User: The target is bacterial small ribosomal subunit protein uS17.

Target sequence: MERGRRKVRVGRVVSNKMDKTIVVSVEDFVRHPLYNKPVKRTKKFKAHDENNVCSIGDRVRIMETRPLSKDKRFRLVDVIEKVK

Starting antibody Fv, with heavy (HC) and light (LC) chains each numbered sequentially: VH: QVQLVQSGAEVKKPGSSVKVSCKASGGSSSYVRYSWVRQAPGQGLEYLGYISQYIGFINYNEKFKGRVTITADKSTSTAYMELSSLRSEDTAVYYCARGPTYYYYDREYKYVWGQGTMVTVSS VL: DVVMTQSPLSLPVTLGQPASISCRSSQSLLDSFGNTSLNWFQQRPGQSPRRLIYKVSKRASGVPDRFSGSGSGTDFTLKISRVEAEDVGVYYCMQDFQYPFTFGQGTKLEIK

Computed backbone of the complex, before any changes:
Amino acid sequence: MERGRRKVRVGRVVSNKMDKTIVVSVEDFVRHPLYNKPVKRTKKFKAHDENNVCSIGDRVRIMETRPLSKDKRFRLVDVIEKVK
Amino acid sequence: QVQLVQSGAEVKKPGSSVKVSCKASGGSSSYVRYSWVRQAPGQGLEYLGYISQYIGFINYNEKFKGRVTITADKSTSTAYMELSSLRSEDTAVYYCARGPTYYYYDREYKYVWGQGTMVTVSS
Amino acid sequence: DVVMTQSPLSLPVTLGQPASISCRSSQSLLDSFGNTSLNWFQQRPGQSPRRLIYKVSKRASGVPDRFSGSGSGTDFTLKISRVEAEDVGVYYCMQDFQYPFTFGQGTKLEIK
């Protein structure tokens, strides 16, 4: 089915232990339920890395996709900055 | 110096397809993306999509979903864009462009454009 | 889609004088790492476009230092400190932050 927009996240690779799979840490701001102020919230997402190009610490862009496995709903679409 | 050489101009009938090639010469690298952009006569630039074989990802502008196919051949350093179900409004110059996948690693790569391929769709 | 709006669309300039082109995006182009995915392209008459500026303010290789970019978030500016005859052409801003990547309408720079 045609999809209008896919969410894109920018984050840092924190794991690349599994074949063609990276774990990406994404920071966001959410409203604190008690203090009604923006607070930083970090979420981790599994993403598909078809060519195993990512290293831990790389800054990457990932995009929502159809589920590739139970927990993997994103794929790598860009490497913004490589770790030296 | 990298150069991008595109295939020649084409005249097509509505409903047909066109496949434009874009061959890179000079320096080679797997850390690039090939982008496709078009420009109708007297109009601005419109992004069609890109392919990154390094990443293993192809992006398409959803405006052209189902009609545009972007591919690349690593062995010949050639990228391709195919547009199907052509309409008169698809008349444009089609450009390929090659740039780095990421800036930090590839400080030596330039962002370069092909010469453009005029595609005219008329009955 | 992120809409990129340029002004002015036509820019006549006296040779040797400065020029300034504005670009506004319909949403922020700033990511969580502090990078902003905003580019400027130049298309001389009868030629393919070339990139002048990336990441808001970084000059591409071979671009004269009379070209500079600035801005943040949603508001961006391309400046030419002293316009030369070879600067005639159309200038486009372009975002590569959200899909689909989009260009502004273009600003045609002419010498009066």
């Amino acid at each position: 089915m045609e999809r209008g927009r896919r969410k894109v996240r920018v984050g840092r690779v924190v794991s690349n232990k599994m074949d063609k799979t990276i774990v990406v840490s994404v920071e966001d701001f959410v409203r604190h339920p008690l203090y009604n102020k923006p607070v930083k919230r970090t979420k981790k997402f599994k993403a598909h890395d078809e060519n195993n190009v990512c290293s831990i610490g790389d800054r990457v862009r990932i995009m929502e996709t159809r589920p590739l496995s139970k927990d993997k709903r994103f794929r790598l679409v860009d490497v913004i900055e490589k770790v030296k | 110096q990298v150069q991008l050489v595109q295939s020649g101009a084409e005249v097509k009938k509505p409903g047909s397809s066109v496949k434009v090639s874009c061959k890179a010469s000079g320096g080679s690298s797997s850390y690039v993306r090939y982008s496709w952009v078009r420009q109708a006569p007297g109009q601005g630039l419109e992004y069609l999509g890109y392919i990154s074989q390094y990443i293993g990802f192809i992006n398409y502008n959803e405006k052209f979903k189902g009609r545009v196919t972007i591919t690349a051949d690593k062995s010949t350093s050639t990228a391709y864009m195919e547009l199907s179900s052509l309409r008169s409004e698809d008349t444009a110059v089609y450009y390929c462009a090659r740039g780095p996948t990421y800036y930090y690693y590839d400080r030596e790569y330039k962002y370069v454009w092909g010469q453009g391929t005029m595609v005219t769709v008329s009955s | 889609d992120v809409v990129m709006t340029q002004s002015p669309l036509s820019l006549p300039v006296t040779l040797g004088q400065p020029a300034s082109i504005s670009c506004r995006s319909s949403q922020s182009l700033l990511d969580s790492f502090g990078n902003t995915s905003l580019n400027w392209f130049q298309q001389r008459p009868g030629q393919s476009p070339r990139r002048l500026i990336y990441k808001v303010s970084k000059r591409a290789s071979g671009v004269p230092d009379r070209f500079s970019g600035s801005g943040s978030g949603t508001d961006f500016t391309l400046k030419i400190s002293r316009v030369e005859a070879e600067d005639v052409g159309v200038y486009y801003c372009m975002q590569d932050f959200q899909y689909p990547f989009t260009f502004g309408q273009g600003t045609k720079l002419e010498i009066k």

Model: Every structure and every gain, loss or neutral effect described here is computed rather than measured.

User: What does HC Gly99Thr, in CDR-H3, do?

Model: It is predicted to be tolerated, and the starting design remains the current lead. Neither glycine nor threonine makes a steady target contact. Nearby, HC Tyr103 gains a backbone hydrogen bond with target Lys82, without evident benefit.

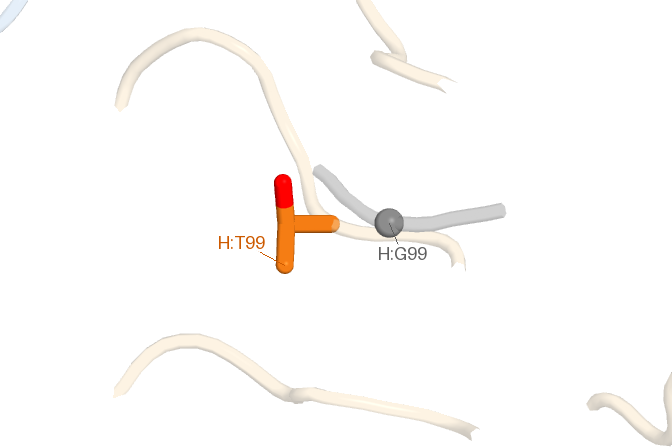
HC Gly99Thr, with the old side chain gray and the new one orange; target residues, otherwise blue, are too distant to appear. These views use one predicted model apiece and draw its polar contacts as dashes; the description keeps to bonds found in a majority of the models.

User: How about HC Tyr54Leu, in CDR-H2?

Model: This design ranks lower and is dropped. Leucine, like tyrosine, lies against target Val53 and hydrogen bonds through its backbone to target Asn51, so the local contacts do not explain the decline. Elsewhere, HC Ile55 loses target Val79, while LC Lys55 gains a salt bridge with target Glu81.

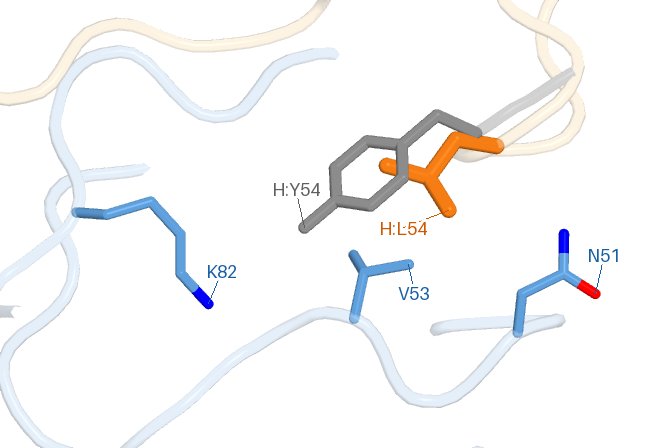
HC Tyr54Leu beside target Asn51, Val53 and Lys82.

User: And LC Ser37Tyr, in CDR-L1?

Model: It is expected to enhance affinity, and this design becomes the current lead. Serine only grazes target Arg61, whereas tyrosine rests against target Ile80. The larger side chain probably spans a gap that serine leaves open.

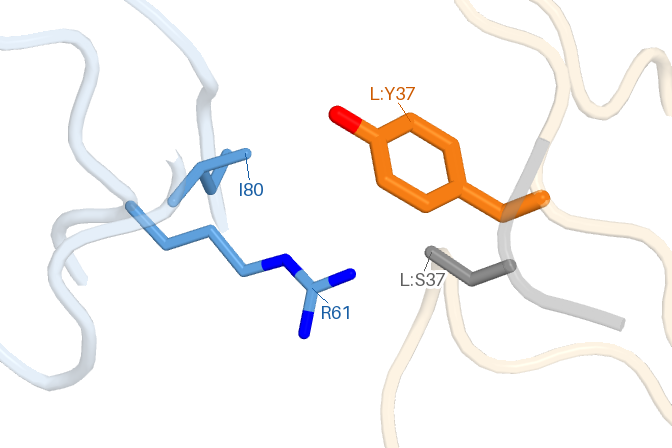
LC Ser37Tyr with target Arg61 and Ile80.

User: What happens with HC Tyr102Phe, in CDR-H3?

Model: The design ranks about level, so tyrosine stays. Tyrosine contacts target Val79 and Ile80, while phenylalanine contacts Val79 and Lys82. The hydroxyl appears dispensable, with either ring able to cover this surface.

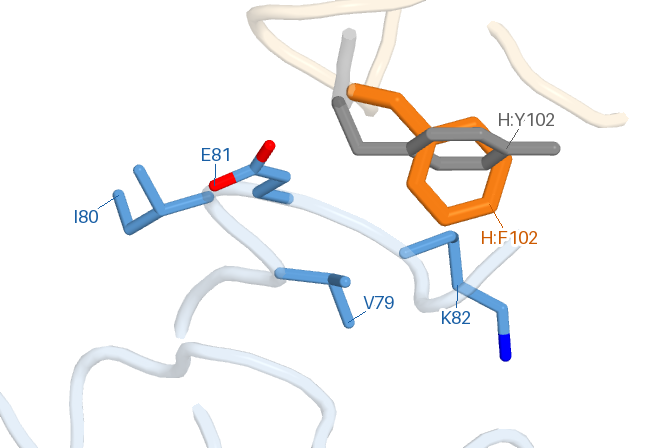
HC Tyr102Phe near target Val79, Ile80, Glu81 and Lys82.

User: What about LC Tyr99Phe, in CDR-L3?

Model: That change is predicted to be damaging and is not kept. Tyrosine sits against target Val8, Met63 and Val77, but phenylalanine holds no stable contact. The hydroxyl may help position a ring here, although no hydrogen bond is evident.

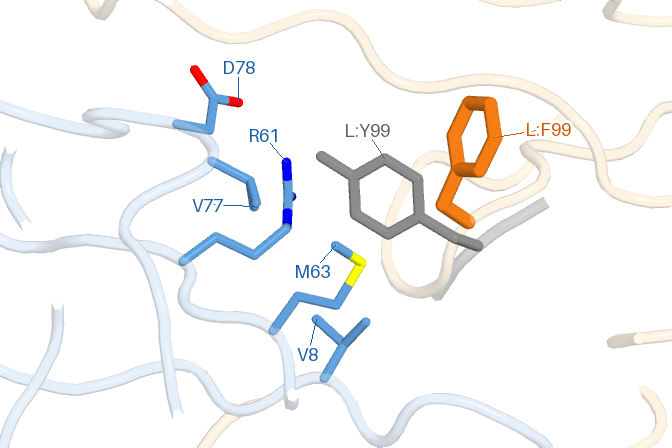
LC Tyr99Phe with target Val8, Met63 and Val77.

User: How does LC Phe33Asn, in CDR-L1, fare?

Model: It is far inferior by the score, so phenylalanine remains. The ring covers target Val10, Gly11, Arg12 and Arg59. With asparagine, the complex cannot be modelled reliably, so its contacts are unknown. A small polar amide probably cannot replace that broad packing surface.

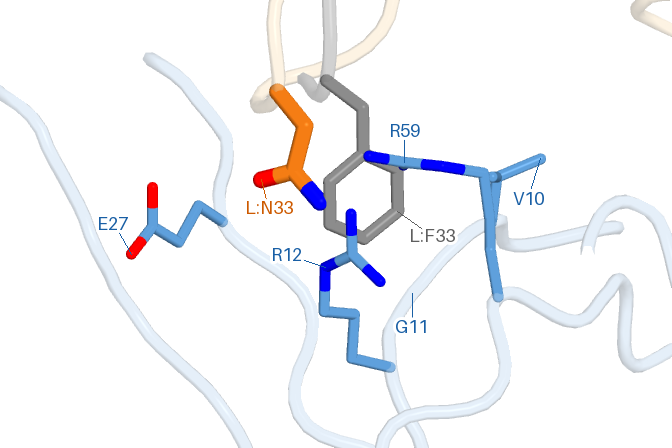
LC Phe33Asn with target Val10, Gly11, Arg12 and Arg59.

User: What follows from HC Gly56Thr, in CDR-H2?

Model: It is expected to reduce affinity, and glycine stays. Threonine retains the backbone hydrogen bond to target Arg75 and adds a bond to target Asn51, but HC Gln53 loses its own bond to Asn51. The added side chain may disturb the loop's fit while merely trading one bond for another.

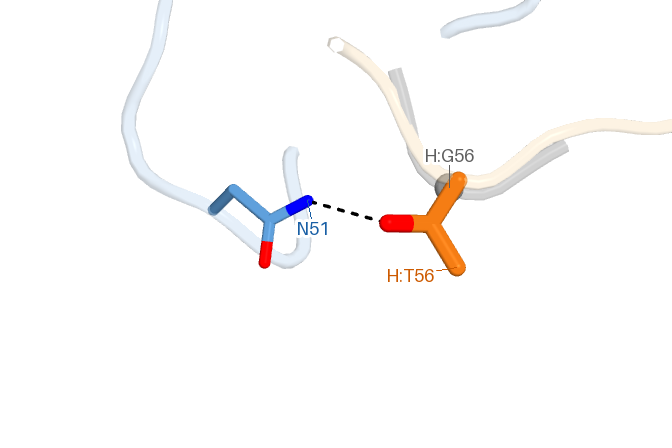
HC Gly56Thr next to target Asn51.

User: And its neighbor, HC Ile55Val?

Model: This is predicted to be tolerated, leaving the current lead unchanged. The shorter valine keeps target Leu76, Val77 and Asp78 but no longer reaches Val79, suggesting that this contact contributes little.

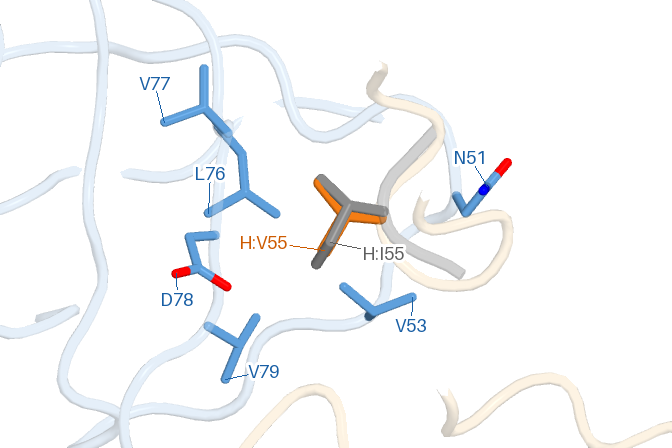
HC Ile55Val alongside target Leu76, Val77, Asp78 and Val79.

User: What does LC Tyr99Leu do in CDR-L3?

Model: It is predicted to be advantageous and joins LC Tyr37 in the current lead. Leucine keeps target Val8 and Met63 while giving up Val77. Meanwhile, LC Gln98 gains packing and a hydrogen bond with target Val8, and HC Tyr103 reaches target Glu81. Since phenylalanine ranks lower here, hydrophobicity alone is not the explanation. Leucine's branched shape may suit this nonpolar patch and let its neighbor settle closer.

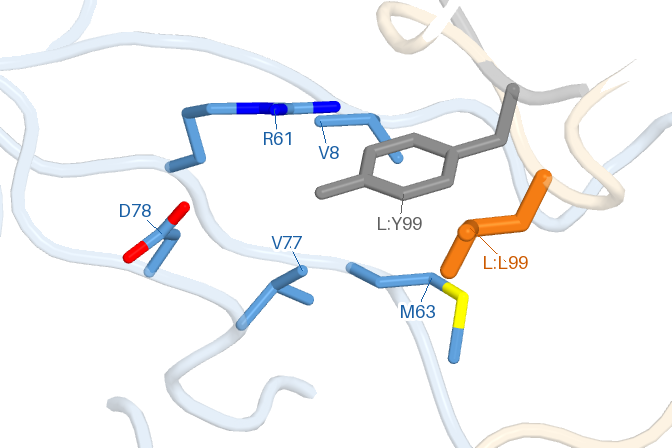
LC Tyr99Leu with target Val8, Met63 and Val77.

User: How about LC Gln98Glu, in the same loop?

Model: The design ranks far lower and is set aside. Glutamine lies against target Lys7 and Val8 and hydrogen bonds to the Val8 backbone, whereas glutamate scarcely reaches Val8. Glutamate cannot donate a hydrogen bond as the amide can, and its charge is costly to bury, which may explain the loss. HC Tyr103 also loses target Ile80 and Glu81.

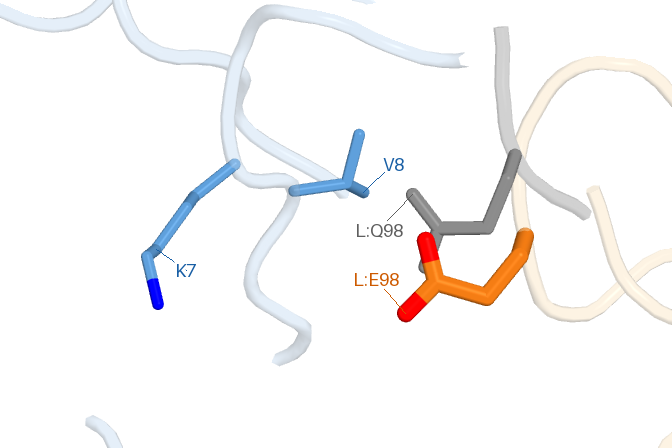
LC Gln98Glu beside target Lys7 and Val8.

User: What is the effect of LC Tyr37Met, in CDR-L1?

Model: It is expected to reduce affinity sharply, so tyrosine stays. In the current lead, the ring leans on target Arg61; methionine contacts target Ile80 instead. HC Tyr103 loses target Ile80 and Glu81, and LC Gln98 loses its hydrogen bond to target Val8. A flexible chain may not support these surrounding contacts as the ring does.

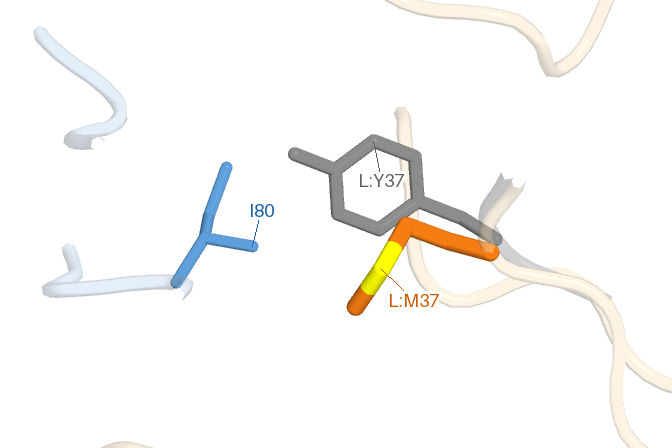
LC Tyr37Met near target Ile80, with the old binder overlaid on the new pose.

User: And HC Tyr54Phe, in CDR-H2?

Model: It is about equal by the score and is not adopted. The backbone hydrogen bond to target Asn51 and the packing against target Val53 both persist. Given leucine's lower rank, the ring seems to matter more than the hydroxyl.

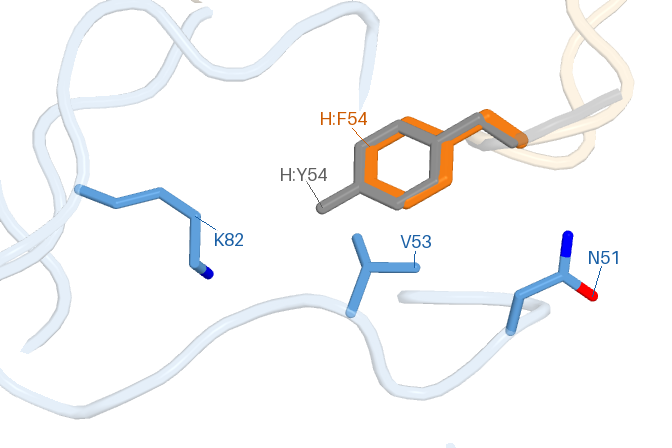
HC Tyr54Phe beside target Asn51, Val53 and Lys82.

User: What about LC Phe97Trp, in CDR-L3?

Model: The change is predicted to be neutral, so phenylalanine remains. Both residues hydrogen bond to target Arg61 through their backbone. The larger tryptophan also touches target Val10, with no apparent advantage.

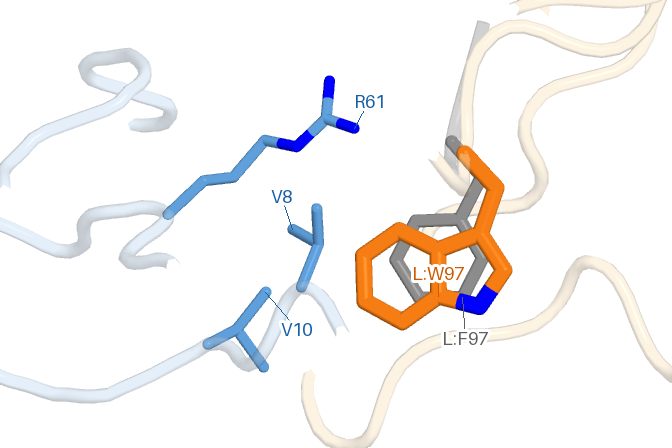
LC Phe97Trp with target Val8, Val10 and Arg61.

User: How does LC Tyr37Arg fare in CDR-L1?

Model: It is predicted to be highly damaging and is discarded. Packing against target Arg61 gives way to two positive charges close together, which probably repel. As with methionine, HC Tyr103 loses target Ile80 and Glu81, and LC Gln98 loses its bond to target Val8.

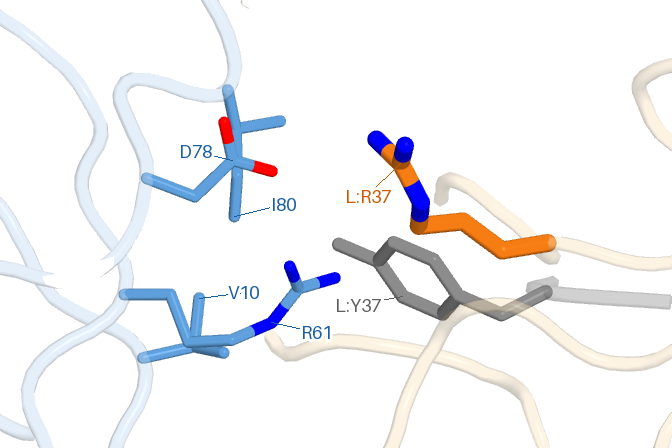
LC Tyr37Arg with target Val10, Arg61, Asp78 and Ile80.

User: What does LC Tyr37Ser, restoring the starting residue, do?

Model: This design ranks far below the current lead, which keeps tyrosine. Serine only brushes target Arg61, while LC Leu99 loses target Met63 and HC Tyr103 loses target Glu81. This again suggests that the ring supports contacts beyond its own.

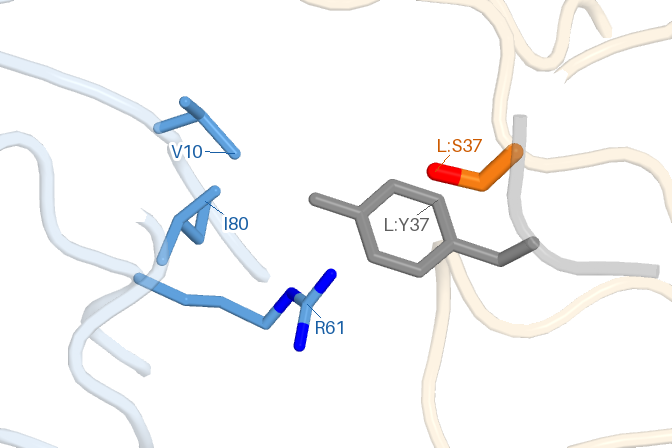
LC Tyr37Ser near target Val10, Arg61 and Ile80.

User: And HC Phe57Tyr, in CDR-H2?

Model: It is inferior by the score and is not kept. Phenylalanine contacts target Met63, Arg75 and Val77, but tyrosine retains only the latter two. LC Leu99 also loses Met63. The polar hydroxyl may fit poorly on the nonpolar patch that both chains share.

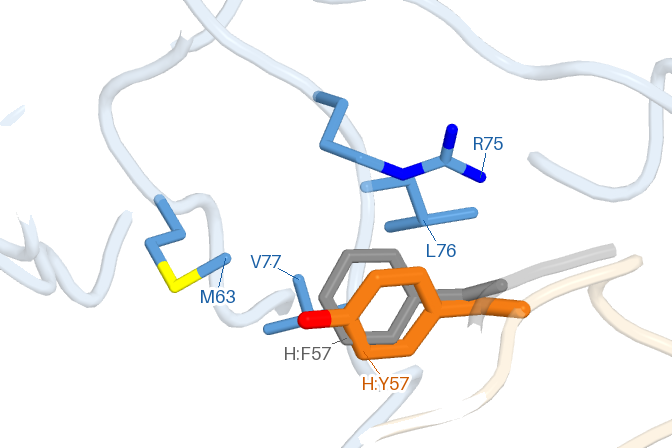
HC Phe57Tyr with target Met63, Arg75, Leu76 and Val77.

User: Which design is best overall?

Model: The one carrying LC Ser37Tyr and LC Tyr99Leu. It ranks far higher than the start, and its interface is predicted with moderate confidence.

Its sequence: VH: QVQLVQSGAEVKKPGSSVKVSCKASGGSSSYVRYSWVRQAPGQGLEYLGYISQYIGFINYNEKFKGRVTITADKSTSTAYMELSSLRSEDTAVYYCARGPTYYYYDREYKYVWGQGTMVTVSS VL: DVVMTQSPLSLPVTLGQPASISCRSSQSLLDSFGNTYLNWFQQRPGQSPRRLIYKVSKRASGVPDRFSGSGSGTDFTLKISRVEAEDVGVYYCMQDFQLPFTFGQGTKLEIK

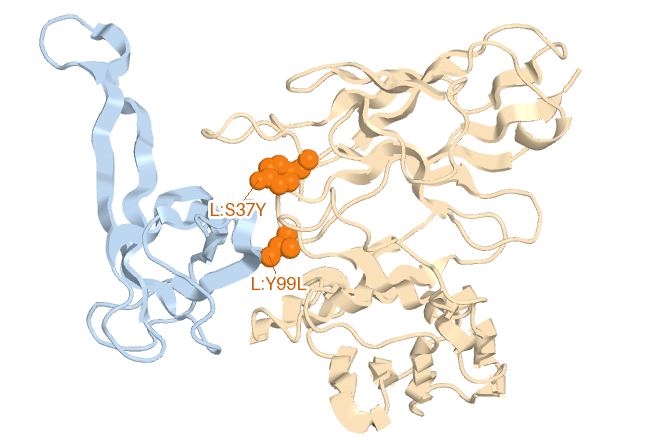
The whole complex, with the target pale blue, the binder pale orange and the changed side chains as orange spheres.

User: What does this target want from a binder?

Model: The predictions favor well-fitted packing along its strands. On the LC, that means phenylalanine at 33 over target Val10, Gly11 and Arg59, tyrosine at 37 against target Arg61, a neutral amide at 98 bonding to the target Val8 backbone, and leucine at 99 on target Val8 and Met63.

On the HC, they favor an aromatic ring at 54, a branched nonpolar side chain at 55, glycine at 56 and phenylalanine at 57. Either tyrosine or phenylalanine serves at 102. HC Arg33 forms a salt bridge with target Asp78, and HC Tyr103 runs along target Val79 to Lys82, though no change tests these two.

The largest predicted penalties come from asparagine at LC 33, glutamate at LC 98, and serine, methionine or arginine at LC 37. Phenylalanine at LC 99, leucine at HC 54, threonine at HC 56 and tyrosine at HC 57 are also disfavored.